The starting design is an antibody Fv that sits against the strands and loops of its target, Large polyvalent protein-associated domain-containing protein. Every structure and outcome here is computed rather than measured.

Target: MKKWVENKELYGAVVHTLVFGHHGEDPEVIVALFRDSEGDWFTTSNVLNTYWDLLTGKEVCEHDAKMMVEEMVYDHFADEKRYYEEICEEFDNAGGE

Starting design: VH: EVQLVQSGAEVKKPGSSVKVSCKASGGGFRYSEISWVRQAPGQGLEWMGGIFIVTGNTNYAQKFQGRVTITADESTSTAYMELSSLRSEDTAVYYCARFSKLDINPNIWGQGTLVTVSS VL: NFMLTQPHSVSESPGKTVTISCTRSSGSIDSDYVYWYQQRPGSAPTTVIYRNNKRASGVPDRFSGSIDSSSNSASLTISGLKTEDEADYYCQSYDRNNKHYVFGGGTKLTVL

Predicted starting complex, target first:
């Protein structure tokens, strides 16, 4: 369901999008990952709260840059899951008081 | 070639809203950032906000937060800026621009749209 | 949240060199790239310098951009001034903390 899609911009710039999709549903773009002409990696993502933010430098290869993004996305949703579990526990505990 | 063509001039009354369009041609719209910059008569350039098309990320300058809404329609390659609760000091030329940290399109500004707010 | 301060106006004679400064009020000028725009009267802005010191396509090599970390500023330098260089010039950078673009106040260049 998770996949990377490579797209070529005008003038040759490459954009990598991390896409989540269900079978039979329109895919959702979670992260846009870019490499500029100097080789530096940037992201734009509502999930990561980034907007043209520098991710890492030119010494990092495409594979590793993508793995960094995937880890960040995982950590975000893991934190969201923990937060909502805490909310549910507050209602359970309030009932026991 | 990539071009940005904006909608025509508008005359508005105080308290109303205006929606300016910015149509991209020559490709590259989906993976672009479209920003909106205004310039009041005799004044400098003022960034209002922007949208990164494919992800839908928007950011707005604090001064305009709550009054500006930036949207895009990928099927028509068009971005929109709507400014509500207009006042006379909102009289300005409104530019759309494609900003890029990828250094592929440093020269792309729309022609500007004059919005006049008068009672 | 920072400001970019430019001189309100500068003037110089044809053939001479002018430098327009752009000073960042807080945080480092090195935190993000500086861009320079030229705007002639009645026209939309056009990019002349991107990413601190790179000339946009079609911009003469007499235009140059630089960064001075010690004064926390960027500069646009125009050598061999021509009358067609008479315009308003704006610097621009990005505020990573607030996710905002910031423009300098603009500099009116007069070529006498």
């Amino acid at each position: 369901m998770k996949k990377w899609v490579e797209n070529k911009e005008l003038y040759g710039a490459v954009v990598h999008t991390l896409v989540f999709g269900h079978h039979g549903e329109d895919p959702e773009v979670i992260v846009a990952l870019f490499r500029d002409s100097e080789g530096d990696w940037f992201t734009t993502s509502n999930v990561l709260n980034t907007y043209w933010d520098l991710l890492t430098g030119k010494e990092v290869c495409e594979h590793d840059a993508k793995m960094m993004v995937e880890e960040m996305v995982y950590d975000h949703f893991a934190d969201e899951k923990r937060y909502y579990e805490e909310i549910c526990e507050e209602f359970d505990n309030a009932g026991g008081e | 070639e990539v071009q940005l063509v904006q909608s025509g001039a508008e005359v508005k009354k105080p308290g109303s809203s205006v929606k300016v369009s910015c149509k991209a041609s020559g490709g590259g719209f989906r993976y672009s950032e479209i920003s909106w910059v205004r310039q009041a008569p005799g004044q400098g350039l003022e960034w209002m906000g922007g949208i990164f098309i494919v992800t839908g990320n928007t950011n707005y300058a604090q001064k305009f937060q709550g009054r500006v809404t930036i949207t895009a329609d990928e099927s028509t390659s068009t971005a929109y800026m709507e400014l509500s609760s207009l006042r006379s000091e909102d009289t300005a030329v409104y530019y759309c621009a494609r900003f890029s940290k990828l250094d592929i399109n440093p020269n792309i500004w729309g022609q500007g749209t004059l919005v006049t707010v008068s009672s | 949240n920072f400001m970019l301060t430019q001189p309100h106006s500068v003037s110089e004679s044809p053939g001479k060199t002018v430098t327009i400064s752009c000073t960042r009020s807080s945080g480092s000028i090195d935190s993000d790239y500086v861009y320079w725009y030229q705007q002639r009267p009645g026209s939309a802005p056009t990019t002349v310098i991107y990413r601190n010191n790179k000339r946009a396509s079609g911009v003469p090599d007499r235009f140059s951009g630089s960064i001075d970390s010690s004064s926390n500023s960027a500069s646009l330098t125009i050598s061999g001034l021509k009358t067609e260089d008479e315009a308003d010039y704006y610097c621009q950078s990005y505020d990573r903390n607030n996710k905002h673009y910031v423009f300098g106040g603009g500099t009116k260049l007069t070529v006498l």

H: and L: mark the binder's heavy and light chains, each numbered sequentially, and unprefixed residues belong to the target. H:E33, H:F52 and H:L102 gather around an aromatic patch formed by F34, Y51 and W52. CDR-H3 also reaches Y11, while H:R98, L:R51 and L:K99 form salt bridges with E9, D36 and D53, respectively. Each variant is compared with the reference, the best design so far.

Q: What does H:G50F + L:K54Y do in CDR-H2 and CDR-L2?

A: Predicted affinity falls. H:G50 lies at the edge of Y51, and L:K54 has no stable target contact. A phenyl ring may crowd the space glycine leaves open, but the variant cannot be placed reliably and neither mutation is isolated. The start remains the reference.

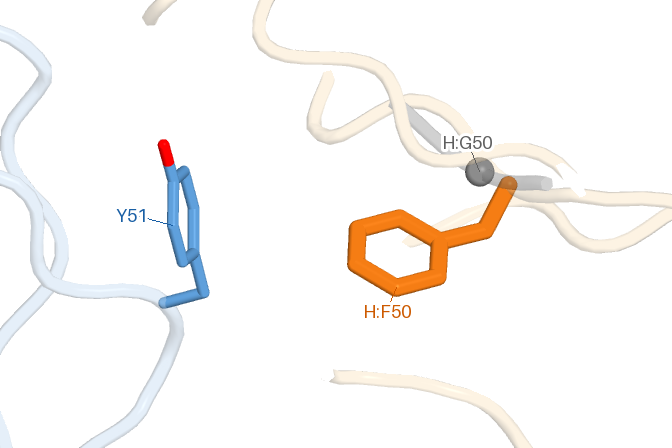
H:G50F beside Y51, with the old side chain gray, the new one orange and target residues blue. Each close-up shows one of several predicted models, with close polar atoms joined by dashes; the text follows the consensus of the predictions, so the two can differ.

Q: How does H:G27R + H:G28K fare in CDR-H1?

A: It ranks lower and is dropped. The glycines graze L10, and H:G28 also approaches E9. Positive charge might seem suitable there, but long side chains could cost the loop room or flexibility. Without a dependable model of the complex, that remains conjecture.

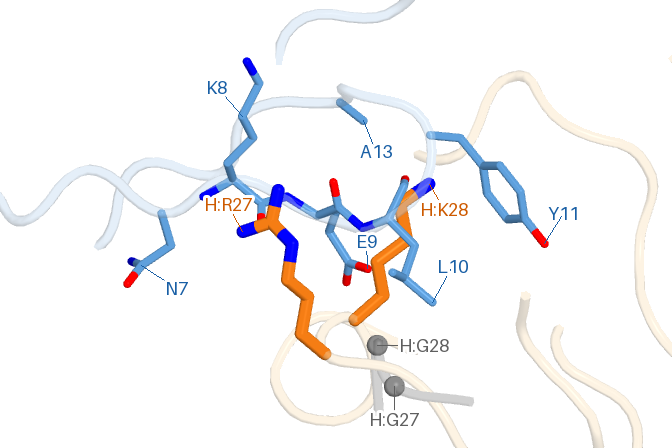
H:G27R + H:G28K laid onto the earlier pose, near E9, L10 and Y11.

Q: What follows from H:N105R in CDR-H3?

A: It is predicted to be neutral. Arginine keeps the asparagine's packing against Y11 and adds a salt bridge to E9. The cost of stripping water from the charges may offset their attraction. The reference stays.

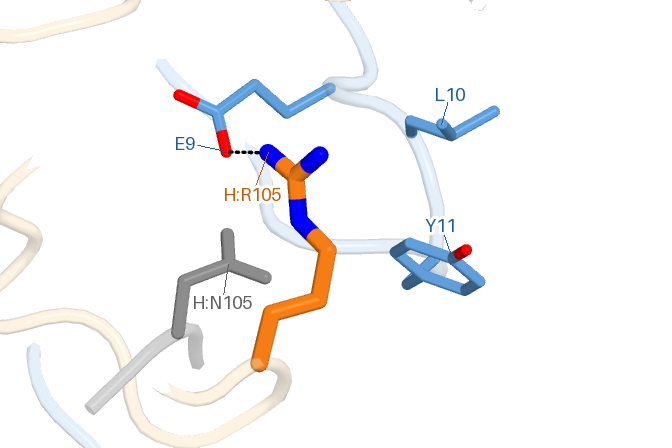
H:N105R with E9, L10 and Y11.

Q: What about H:E33F + L:R51Q, in CDR-H1 and CDR-L2?

A: The calculation disfavors the pair, so it is discarded. H:E33 hydrogen-bonds to Y51 and W52, while L:R51 pairs with D36 and hydrogen-bonds to S37. Phenylalanine cannot make the glutamate's bonds, and glutamine lacks arginine's charge. Either loss could matter, though the new arrangement is uncertain.

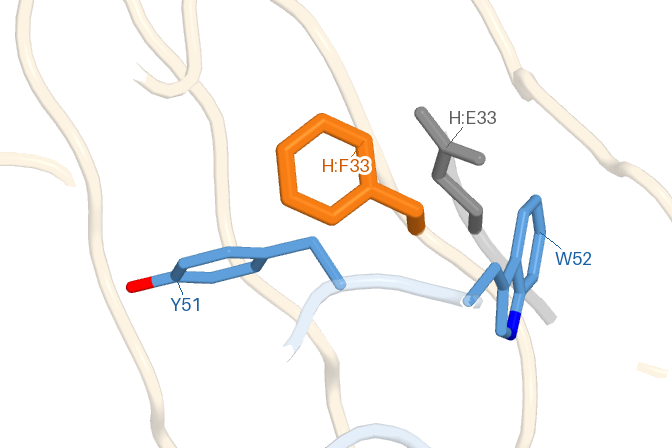
H:E33F beside Y51 and W52.

Q: And H:E33F alone?

A: It is predicted to weaken binding, again with no trustworthy pose, and is not kept. This mutation is thus costly by itself, which suggests that Y51 and W52 favor a polar partner here over another ring.

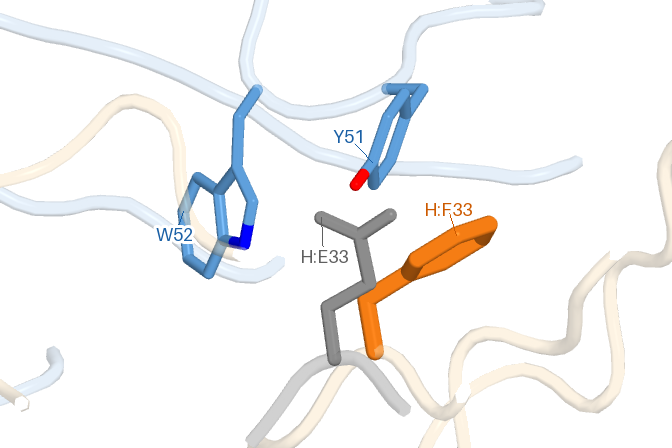
H:E33F with the target's Y51 and W52.

Q: What happens with H:N105R + L:K54L?

A: The variant ranks lower and is set aside. Its placement is unclear, so the arginine's contacts with E9 and Y11 cannot be confirmed. Since H:N105R alone is neutral, L:K54L appears costly, at least in this combination. Contacts do not explain why, as L:K54 has no consistent target partner.

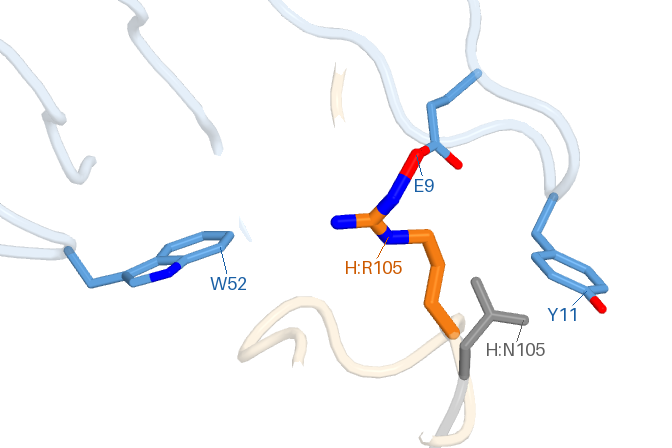
H:N105R with E9, Y11 and W52.

Q: How does H:Y31R + H:F52I perform, across CDR-H1 and CDR-H2?

A: Predicted affinity falls, and the reference holds. H:Y31 hydrogen-bonds to N7 and rests on V15, while H:F52 nestles among F34, T44, Y51 and W52. Removing both rings plausibly sacrifices packing, but no reliable complex emerges and their effects cannot be separated.

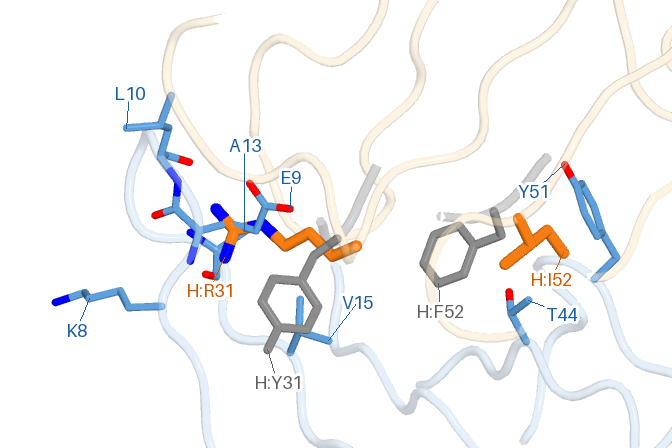
H:Y31R + H:F52I laid onto the earlier pose, with E9, V15, T44 and Y51.

Q: What does L:A56P do in CDR-L2?

A: The ranking is essentially unchanged. Neither alanine nor proline engages the target steadily, and a new contact between framework H:V2 and L10 brings no evident benefit. The mutation is not carried forward.

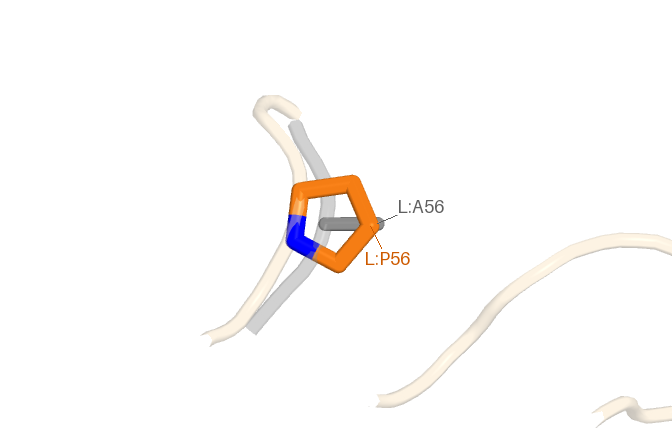
L:A56P, with the old binder laid onto the new pose and no target residue near enough to draw.

Q: What comes of H:G56D + L:K99H, in CDR-H2 and CDR-L3?

A: The pair ranks higher and becomes the reference. H:D56 makes a backbone hydrogen bond with N46, which the glycine only skims. L:H99 gives up lysine's bond to the N49 backbone, trades the D53 salt bridge for a hydrogen bond, and packs against T50 as well as Y51. Elsewhere, H:V2 meets L10 and H:I108 meets Y11. Broader packing may outweigh the lost charge pair, but neither mutation earns the credit alone.

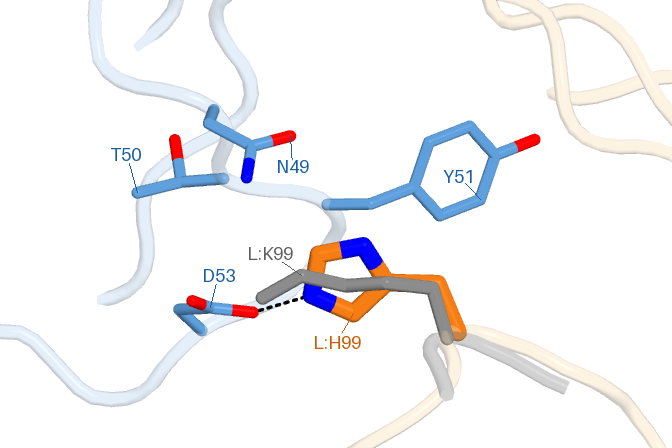
L:K99H among N49, T50, Y51 and D53.

Q: How does H:L102H fare in CDR-H3?

A: It is predicted to be deleterious, so leucine stays. Histidine still touches F34, D36 and W52, but its neighbors suffer: H:D103 loses its hydrogen bond and packing with S37, and H:I104 leaves A13. The flat, polar ring may shift the loop.

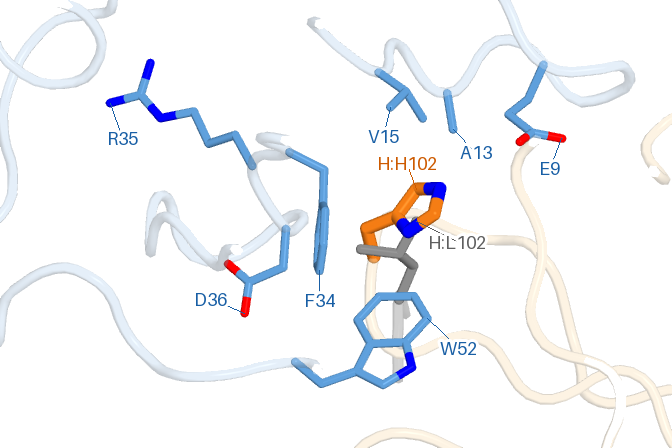
H:L102H with A13, F34, D36 and W52.

Q: What about H:F52H + H:R98L, in CDR-H2 and CDR-H3?

A: Predicted affinity falls sharply, and the pair is rejected. In the reference, H:F52 lies against F34, T44 and W52, while H:R98 bridges to E9 and touches L10 and Y11. Making the ring polar and removing the charge may disturb both regions at once, though the variant's pose is unresolved.

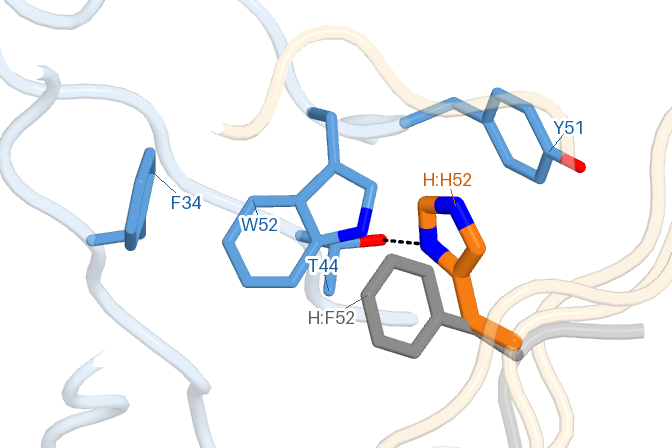
H:F52H with F34, T44, Y51 and W52.

Q: What is the effect of H:Y31H + H:D56K?

A: The variant is disfavored by the calculation and left behind. H:H31 keeps the N7 hydrogen bond and adds one to E9, but loses T17. H:K56 merely brushes N46, without the backbone bond. The H:R98 salt bridge to E9 also goes, as does packing of H:I108 on Y11 and L:H99 on T50. A local gain can accompany wider losses.

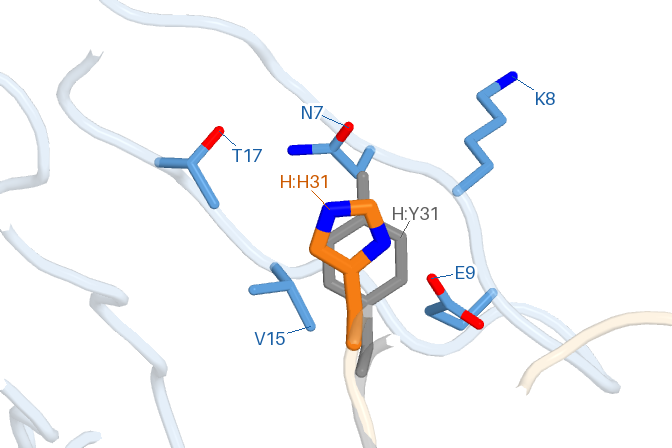
H:Y31H beside N7, E9, V15 and T17.

Q: Where does H:F52I + H:K101Q land, in CDR-H2 and CDR-H3?

A: It ranks about level with the reference, which stays. Isoleucine exchanges F34 for Y51 while retaining T44 and W52. Glutamine largely withdraws from W52, and H:E33 loses its hydrogen bond there, while L:H99 gains contact with N49. These shifts do not clearly explain the even result.

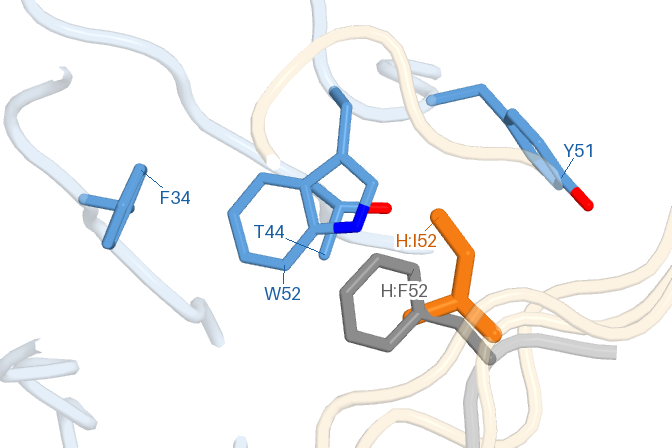
H:F52I among F34, T44, Y51 and W52.

Q: What does H:T55V do in CDR-H2?

A: It is predicted to strengthen binding and joins the reference. Valine replaces a hydroxyl with a methyl and preserves the backbone hydrogen bond with N46. L:Y94 gains packing against Y51, although the H:D56 bond to N46 and the H:R98 bridge to E9 disappear. A nonpolar side chain may suit nearby V29, V31 and A32, but the contacts alone do not account for the gain.

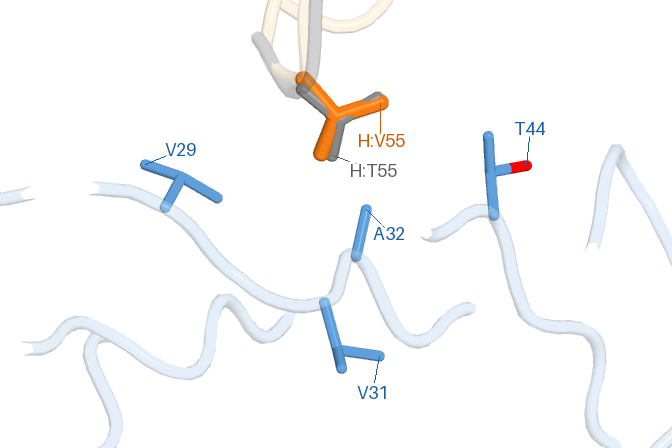
H:T55V near V29, V31, A32 and T44.

Q: And H:F52I by itself, on this reference?

A: It ranks lower, so phenylalanine stays. The ring spans A32, F34, T44, Y51 and W52, whereas isoleucine holds only Y51. H:E33 also loses its W52 hydrogen bond. Isoleucine seems to fill this site poorly here. The earlier neutral variant has H:Q101 and H:T55, so its tolerance probably depends on those surroundings.

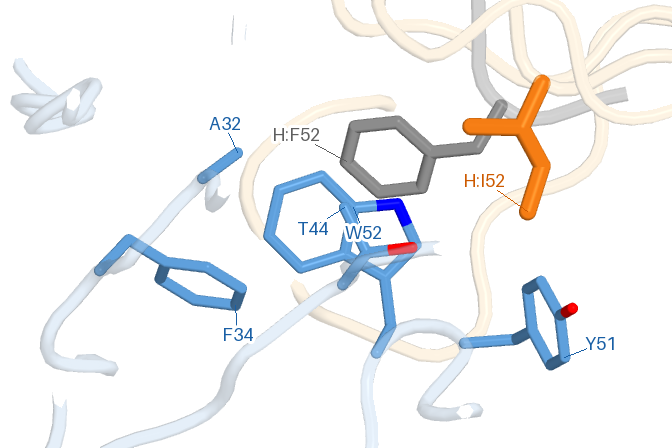
H:F52I with A32, F34, T44, Y51 and W52.

Q: How does H:F99M + L:R96S fare, in CDR-H3 and CDR-L3?

A: Predicted affinity falls, and neither mutation is kept. Methionine, like phenylalanine, only grazes W52. Serine loses the arginine's light contact with W52, D53 and L54. Removing positive charge near D53 may matter, but such faint contacts leave the cause open.

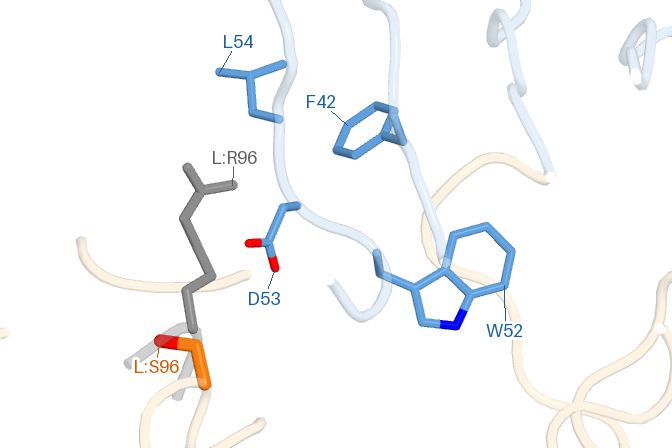
L:R96S with F42, W52, D53 and L54.

Q: What follows from H:Y31F + L:R96E?

A: The calculation strongly disfavors it, and the reference holds. H:F31 retains its packing and adds T17, but the N7 hydrogen bond is gone. L:E96 puts negative charge near D53. CDR-H2 contacts also shift, with H:N57 bonding to the T50 backbone instead of N46. Repulsion from D53 would fit the milder fall of the serine variant, though neither isolates this position.

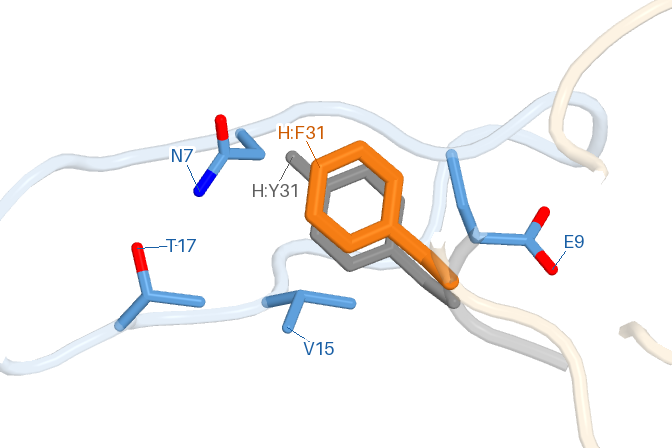
H:Y31F beside N7, E9, V15 and T17.

Q: What happens with H:E33D + L:S31D, in CDR-H1 and CDR-L1?

A: Predicted affinity rises, making this the reference. H:D33 hydrogen-bonds to both Y51 and W52, where the preceding reference's glutamate bonds only to W52. Packing grows between H:D103 and D36, H:I104 and G12, and L:Y101 and Y51, although H:Y31 loses its N7 hydrogen bond. The shorter acid may seat the rings better. L:D31, like the serine, has no steady target contact, but an indirect contribution remains possible.

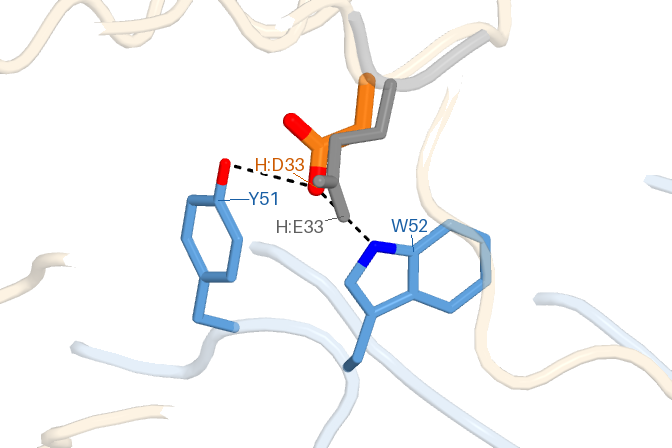
H:E33D beside Y51 and W52.

The best design overall carries H:E33D + H:T55V + H:G56D + L:S31D + L:K99H. It ranks far higher than the start, and its interface is predicted with moderate confidence.

Final design: VH: EVQLVQSGAEVKKPGSSVKVSCKASGGGFRYSDISWVRQAPGQGLEWMGGIFIVVDNTNYAQKFQGRVTITADESTSTAYMELSSLRSEDTAVYYCARFSKLDINPNIWGQGTLVTVSS VL: NFMLTQPHSVSESPGKTVTISCTRSSGSIDDDYVYWYQQRPGSAPTTVIYRNNKRASGVPDRFSGSIDSSSNSASLTISGLKTEDEADYYCQSYDRNNHHYVFGGGTKLTVL

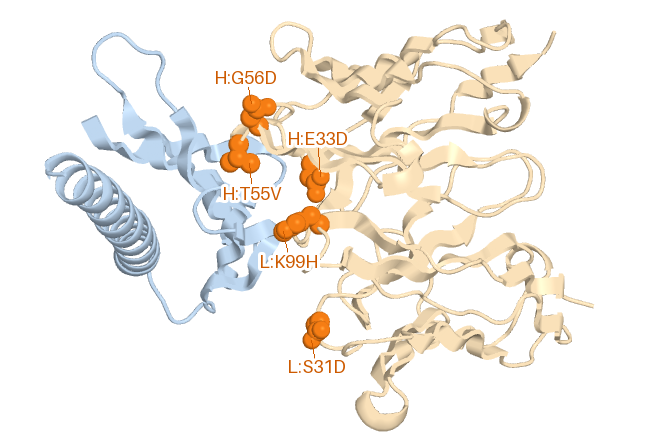
The whole final complex, with the target pale blue, the binder pale orange and side chains that differ from the start as orange spheres.

The predictions favor a binder that surrounds F34, Y51 and W52 with both packing and hydrogen bonds. That means an acid at H:33, aspartate in the best design, with phenylalanine at H:52 and leucine at H:102. L:Y94 and L:Y101 add packing against Y51. Near N46, valine is favored over threonine at H:55. H:D56 with L:H99, and H:D33 with L:D31, are supported only as pairs.

Around this center, the best model places H:Y31 against N7, V15 and T17, and H:I104 against Y11. Arginines meet the target's acids: L:R51 pairs with D36 and D40, and L:R96 with D53. An extra salt bridge is no guarantee, however, since one to E9 can be added without predicted benefit or lost in a variant that ranks higher.

The calculations argue against phenylalanine at H:33, histidine at H:102 and, taken alone, isoleucine at H:52. Paired mutations suggest, less firmly, avoiding bulky replacements for the glycines at H:27, H:28 and H:50, hydrophobic replacements for L:K54, and loss of the tyrosine at H:31 or the positive charge at L:96.